Engineer: The target is a HEPN family nuclease from Vibrio: MHNLKKIPMGCIGNMGVISCLKGTDEFNKACIAAPKLLGFENSEQNEWPFFNQSWGAYLLYCLIVVPKELYELDPEGDFYKELKRKNVMRHFEIHAESNSFSDKPDYHFRSMRNSVSHVNYSLDNSDLFEMWDHKPGQPNNRHWHVSIKHDDMQKFFVELAECLVPYFK

The starting design is a 72-residue minibinder: MKERSEEQQKEQMLKILRLMRQLLDKADEEGRKRLSKEEGDAVLELFILFFNGESDEVFDAVLKKAKEKHGV

This is the structural model for those sequences.
Amino acid sequence: MHNLKKIPMGCIGNMGVISCLKGTDEFNKACIAAPKLLGFENSEQNEWPFFNQSWGAYLLYCLIVVPKELYELDPEGDFYKELKRKNVMRHFEIHAESNSFSDKPDYHFRSMRNSVSHVNYSLDNSDLFEMWDHKPGQPNNRHWHVSIKHDDMQKFFVELAECLVPYFK
Amino acid sequence: MKERSEEQQKEQMLKILRLMRQLLDKADEEGRKRLSKEEGDAVLELFILFFNGESDEVFDAVLKKAKEKHGV
């Protein structure tokens, strides 16, 4: 099963390519052209405005949900220990976390997977990406609630990718 | 006819990711939000070599030049 399990590696490659293209003349021309190609005749939208926010959501799905679903990551295994050793959660501001489960190595990654899968995140703030998790039927009781600056997300994704590489198929 | 082992592929990817992290740390120190164009081009070249199945000899040589040029 080589095609689906290669999605995280391909996503990391796409992340690298997009990072290298941002700021180039070619990238800027494409962003200017996209509204016209999509039929936005009003010139008030001079360029494609959603890449960073949608890009973050895309990366979260490909680098958290897909590996959690396909790689059978051992809750007591080296993947989660490495996430803790790299302290990948330092990029986030933690607004809520479970006192009884916050020491478990897989707590934050599992909470992120739940957050992304249930679309429990907000793109309303142009500077922050906000995520949460709650039990079904308890939307006002967020046991896990974090935010991250958009500018810090690329470092987080690079560090997460480093932890995933041993499990690539 | 020359192929990388699975272990060599994984190690090449780790090297690219470490370079990206080091360059992003340097950008932070310089007050930038993004890699410079030259830094991005170096990372892109390594991804191209990786996806084209390049040998460790060529890959590591290009990586070494990138690290020297950008002070990481």

Where do they meet?

Analyst: Binder helix 1 follows the target helix running through Lys155, Glu162 and Val165. Binder helix 2 covers the target's stretch from Met9 to Cys20. All structures and binding outcomes here are computational estimates, not measurements.

Engineer: In the binder, Glu6 grazes target Phe168, and Phe47 packs against target Ile12, Gly13 and Gly16. Is binding impaired by E6D+F47L?

Analyst: No, it's predicted to be preserved. Asp6 has no steady partner and Leu47 keeps only target Gly16, while binder Gln9 picks up target Met9. The starting design remains the running best.

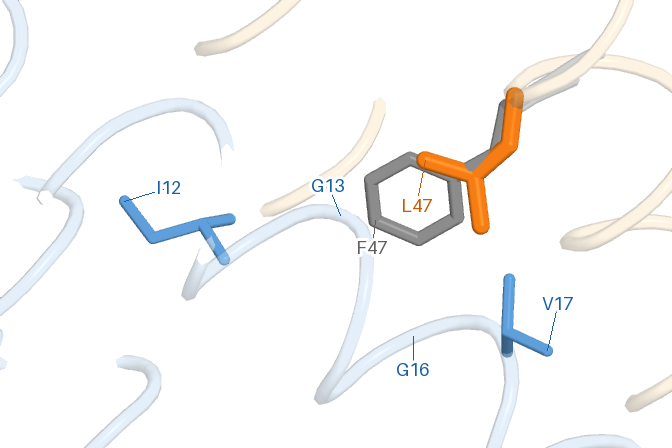
F47L near target Ile12, Gly13, Gly16 and Val17, with the old side chain gray, the new one orange and target residues blue. Each close-up shows one of several predicted models, with close polar atoms joined by dashes; the text goes by what most predictions agree on, which may be fewer bonds.

Engineer: Arg18 brushes target Glu162, loop residue Lys33 salt-bridges target Asp151, and Val43 touches target Cys20. True or false: R18E+K33P+V43L would outperform the running best.

Analyst: False, it's expected to underperform. Glu18 and Leu43 keep the old contacts, but Pro33 loses the bridge. That loss or proline's rigid backbone may be responsible.

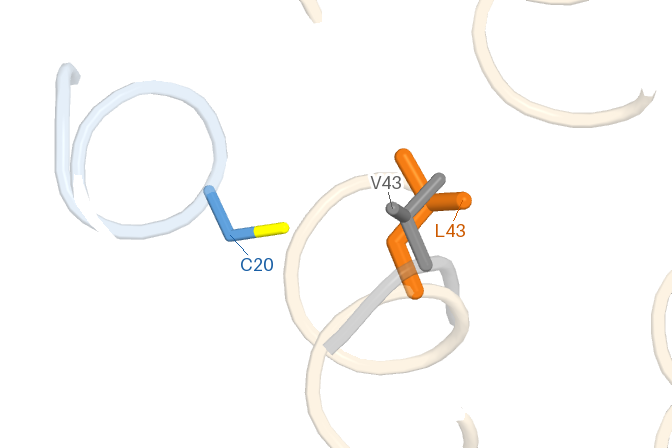
V43L beside target Cys20.

Engineer: Asp25 pairs with target Lys155, and Phe47 covers target Ile12 and the two glycines. Does the D25W+F47T mutant lose affinity?

Analyst: Yes, predicted affinity falls sharply, and no reliable bound arrangement emerges. Threonine may cover too little surface, or tryptophan may not suit the charged patch.

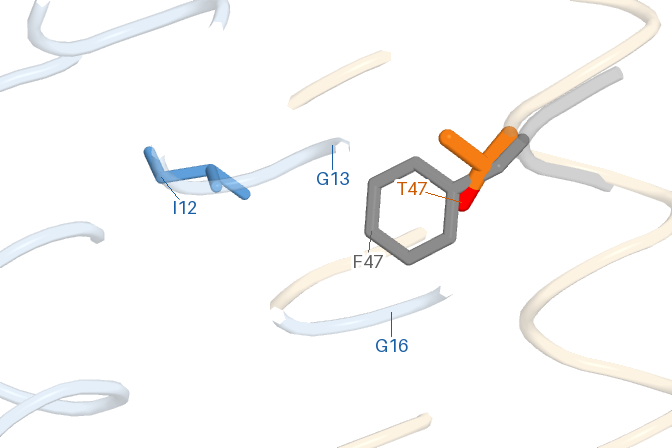
F47T with target Ile12, Gly13 and Gly16.

Engineer: Gly40 hardly reaches target Cys20, and Phe47 lies over the target's glycines. Explain briefly how G40K+F47W changes binding.

Analyst: It boosts predicted binding, and this mutant becomes the running best. Lys40 packs against target Cys20 and hydrogen-bonds to the backbone of target Lys22. Trp47 keeps the old contacts and adds target Val17. Glycines leave a helix face open, which plausibly suits a broad ring, though the two swaps share the credit.

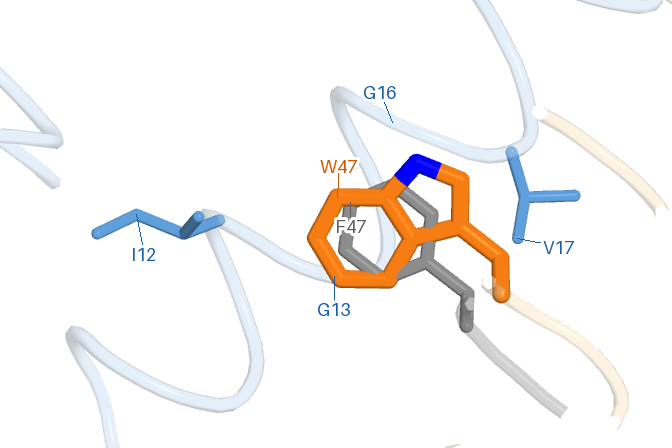
F47W over target Ile12, Gly13, Gly16 and Val17.

Engineer: Now Glu6 salt-bridges target Lys6, and Arg34 target Asp151. Met13 nestles among target Met9, Ile12, Val165 and Phe168. What's E6K+M13Q+R34L likely to do to binding?

Analyst: Likely diminish it, by prediction. Both bridges go, and Gln13 keeps only target Val165 and Phe168. A polar amide probably fits that greasy cluster poorly, but no swap is isolated.

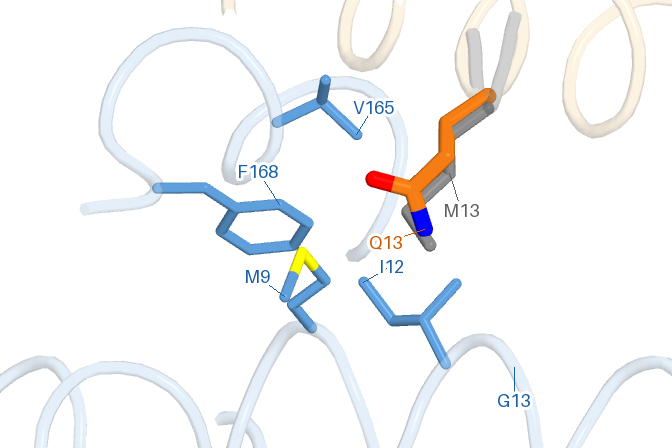
M13Q among target Met9, Ile12, Val165 and Phe168.

Engineer: Arg21 sits near target Lys86, leans on target Glu159 and salt-bridges target Glu162. Leu24 rests on target Gln154 and Lys155. Does R21F+L24T give better affinity than the running best?

Analyst: No, far poorer predicted affinity, with no trustworthy pose. Phenylalanine cannot balance those glutamates, and threonine is less comfortable in a helix, so either could contribute.

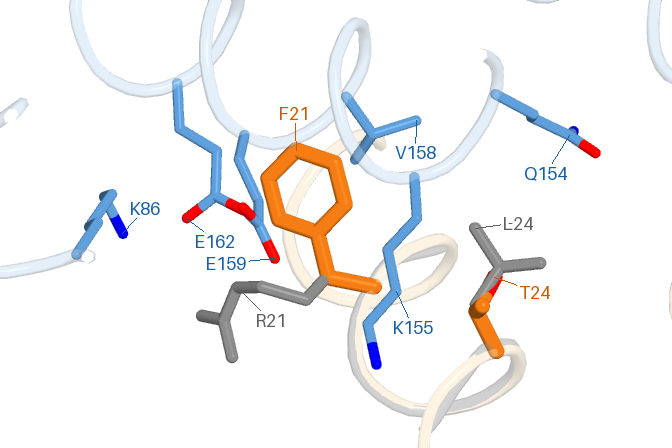
R21F+L24T laid onto the earlier design's pose, near target Lys86, Gln154, Lys155, Glu159 and Glu162.

Engineer: Leu14 contacts target Glu162 and Val165, Leu24 target Gln154 and Lys155, and Asp25 bridges that same lysine. Is binding impaired by L14F+L24E+D25F?

Analyst: Yes, severely in the model. Phe14 loses target Val165, Glu24 only skims its neighbours, and Phe25 finds no lasting partner. Binder Arg34 also lets go of target Asp151. Helix 1 seems to loosen at several points together.

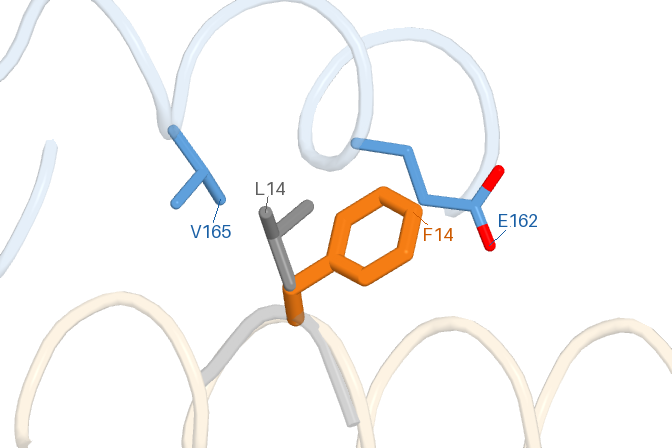
L14F beside target Glu162 and Val165.

Engineer: Asp25 bridges target Lys155, and Phe51 lies on target Gly13 and Val17. True or false: D25E+F51Y would outperform the running best.

Analyst: False, the two are expected to tie. Glu25 loses the bridge and approaches the like-charged target Glu159. Tyr51 keeps the ring's packing and hydrogen-bonds to the backbone of target Gly13. The effects may cancel, or both may be small.

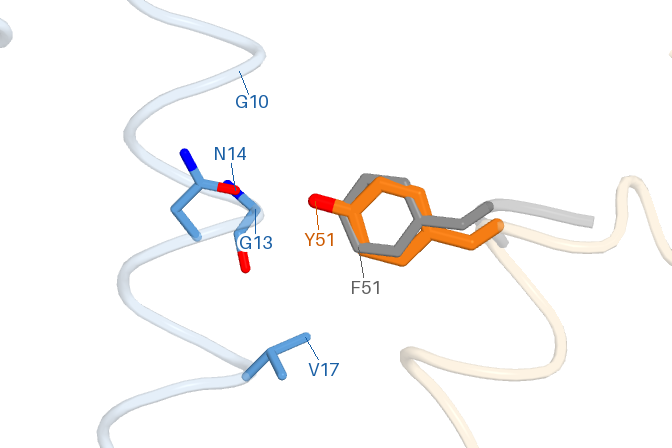
F51Y near target Gly10, Gly13, Asn14 and Val17.

Engineer: Met13 fills the cluster around target Ile12 and Val165, and Trp47 spans target Ile12 to Val17. Does M13F+W47L lose affinity?

Analyst: Yes, the computed loss is large. Phe13 trades target Val165 for Gly13, and Leu47 holds only target Gly16 and Val17. Binder Leu17, Leu44 and Phe51 shed contacts too. Leu47 is tolerated in the starting design, so this may reflect surrendering tryptophan's reach, a rigid ring at 13, or both.

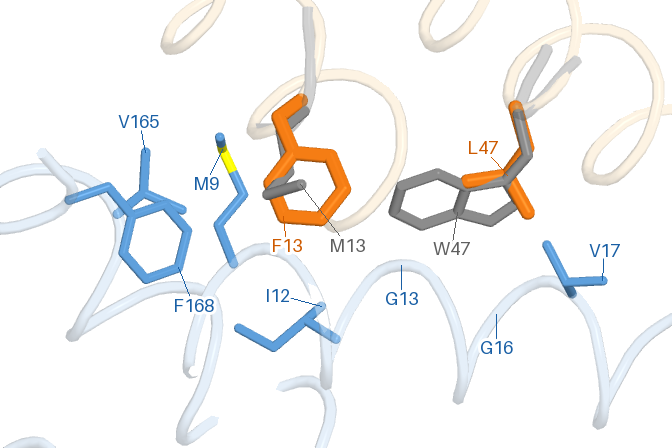
M13F+W47L with target Met9, Ile12, Gly13, Gly16, Val17 and Val165.

Engineer: Gln9 just brushes target Met9, and Asp28 salt-bridges target Lys155. How does Q9F+D28Q change binding?

Analyst: It leaves predicted binding about as is. Phe9 settles on target Met9, but binder Met13 loses that contact. Gln28 still hydrogen-bonds to target Lys155, suggesting a neutral partner can serve there.

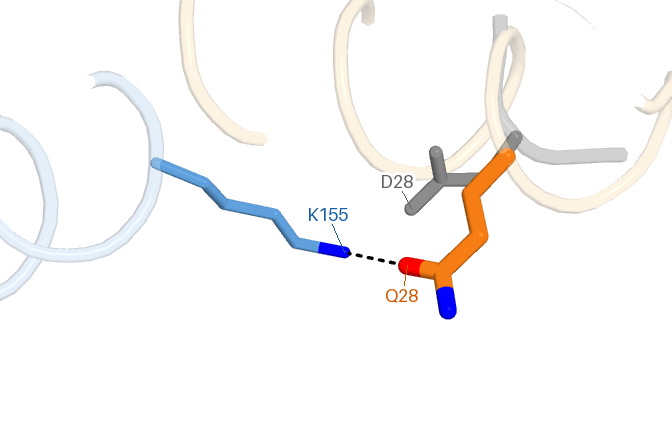
D28Q beside target Lys155.

Engineer: Lys33 now only grazes target Asp151. Val43 touches target Cys20, and Phe51 covers target Gly13 and Val17. What's K33R+V43I+F51E likely to do?

Analyst: Likely weaken binding, the predictions say. Arg33 bridges target Asp151 while binder Arg34 stops doing so, and Ile43 keeps its contact. Glu51 has no stable contact, making the lost ring on a nonpolar patch the likeliest cause.

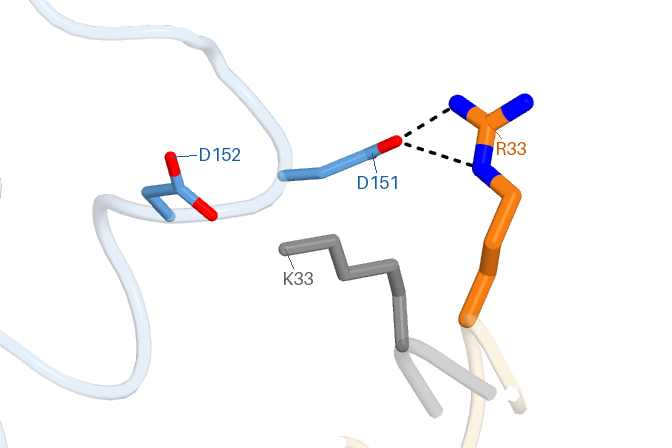
K33R near target Asp151 and Asp152.

Engineer: Lys10 packs against target Val165 and Phe168 and hydrogen-bonds to the backbone of target Pro166 and Phe168. Leu24 rests on target Gln154 and Lys155, and Arg34 bridges target Asp151. Does K10L+L24N+R34L give better affinity than the running best?

Analyst: Yes, better predicted affinity, so it takes over as the running best. Leu10 gives up the hydrogen bonds but packs against target Met9, Val165, Phe168 and Lys169. Asn24 hydrogen-bonds to target Gln154 and stays against Lys155. Binder Gln9 and Phe50 also reach target Met9. These gains apparently outweigh losing the Arg34 bridge and the one between binder Asp25 and target Lys155.

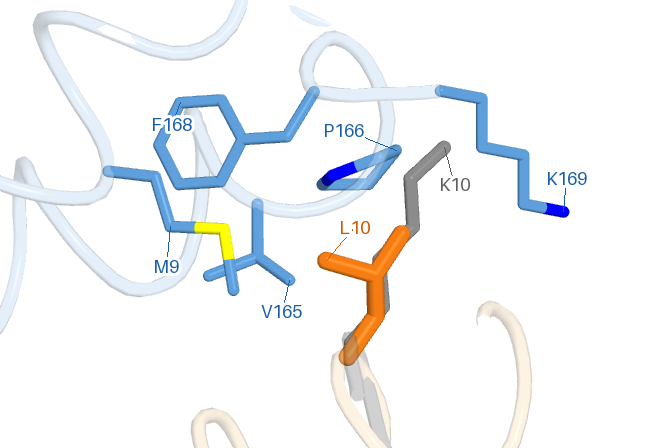
K10L among target Met9, Val165, Pro166, Phe168 and Lys169.

Engineer: Leu10 has those packing partners, while Lys37 has no steady one. Is binding impaired by L10Q+K37R?

Analyst: No, it's preserved in the model. Gln10 keeps only target Val165 and Phe168, while Arg37 hydrogen-bonds to the backbone of target Cys20 and Lys22. Either the swaps offset each other or leucine isn't essential at 10.

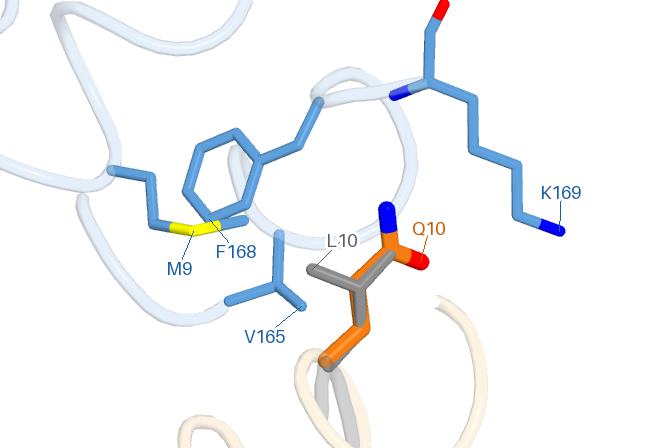
L10Q near target Met9, Val165, Phe168 and Lys169.

Engineer: Arg18 skims target Glu162, Leu19 makes no lasting target contact, and Val43 meets target Cys20. True or false: R18S+L19F+V43I would outperform the running best.

Analyst: False, they're predicted to tie. The contacts are essentially unchanged, so 18 and 19 look peripheral, and isoleucine seems to do valine's job.

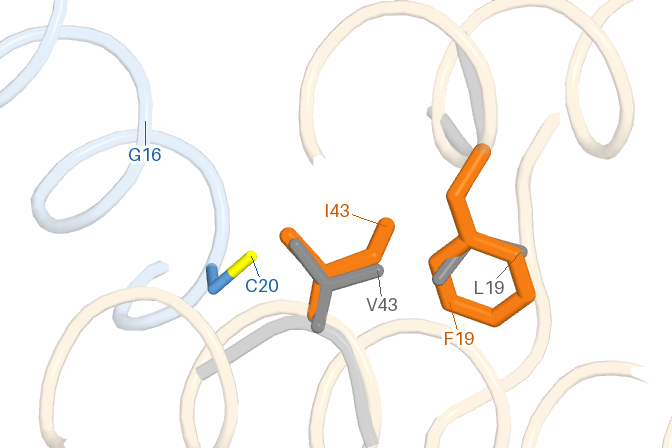
V43I+L19F with target Gly16 and Cys20.

Engineer: Lys37 is still unpartnered, and Val43 still sits on target Cys20. Does K37R+V43I lose affinity?

Analyst: No, predicted affinity holds level. Ile43 keeps its contact, and Arg37 again bonds to the backbone of target Cys20 and Lys22. The contacts don't explain why this brings no gain, but it makes leucine at 10 look less essential.

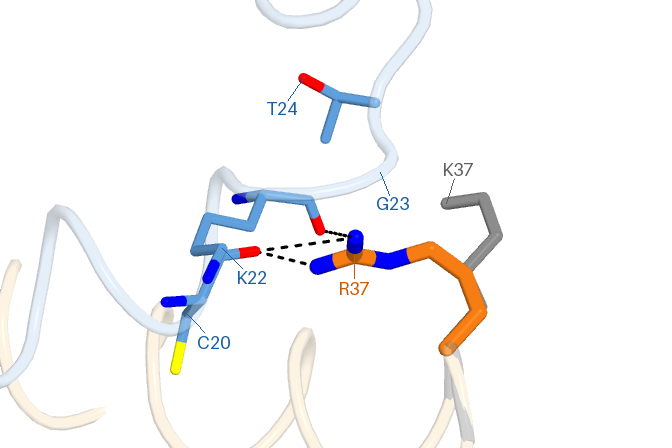
K37R near target Cys20, Lys22, Gly23 and Thr24.

Engineer: Which design is best overall?

Analyst: The one carrying K10L+L24N+R34L+G40K+F47W, predicted to bind far better than the start, with a confidently modelled interface: MKERSEEQQLEQMLKILRLMRQLNDKADEEGRKLLSKEEKDAVLELWILFFNGESDEVFDAVLKKAKEKHGV

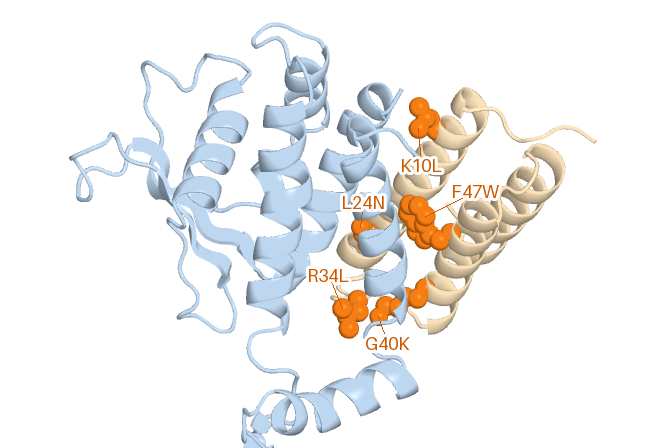
The final complex, with the target pale blue, the binder pale orange and side chains that differ from the start as orange spheres.

Engineer: What does this target want from a binder?

Analyst: The predictions favor a nonpolar core with polar partners alongside, though every mutant combines swaps, so individual roles are inferred. On binder helix 1, they favor methionine at 13 and leucines at 14 and 17 against the patch around target Ile12 and Val165, with leucine or glutamine at 10. Binder Arg21 meets target Glu162, Asn24 bonds to target Gln154, and aspartate or glutamine at 28 serves target Lys155.

On binder helix 2, they favor tryptophan at 47 over the target's glycines and an aromatic ring at 51. Binder Lys40, valine or isoleucine at 43, and Leu44 gather around target Cys20.

The swaps to avoid are those seen in mutants predicted to be weaker: glutamine or phenylalanine at 13, phenylalanine at 14 or 21, threonine or glutamate at 24, bulky rings at 25, proline at 33, a smaller replacement for Trp47, and an acid at 51. A salt bridge to target Asp151 appears dispensable.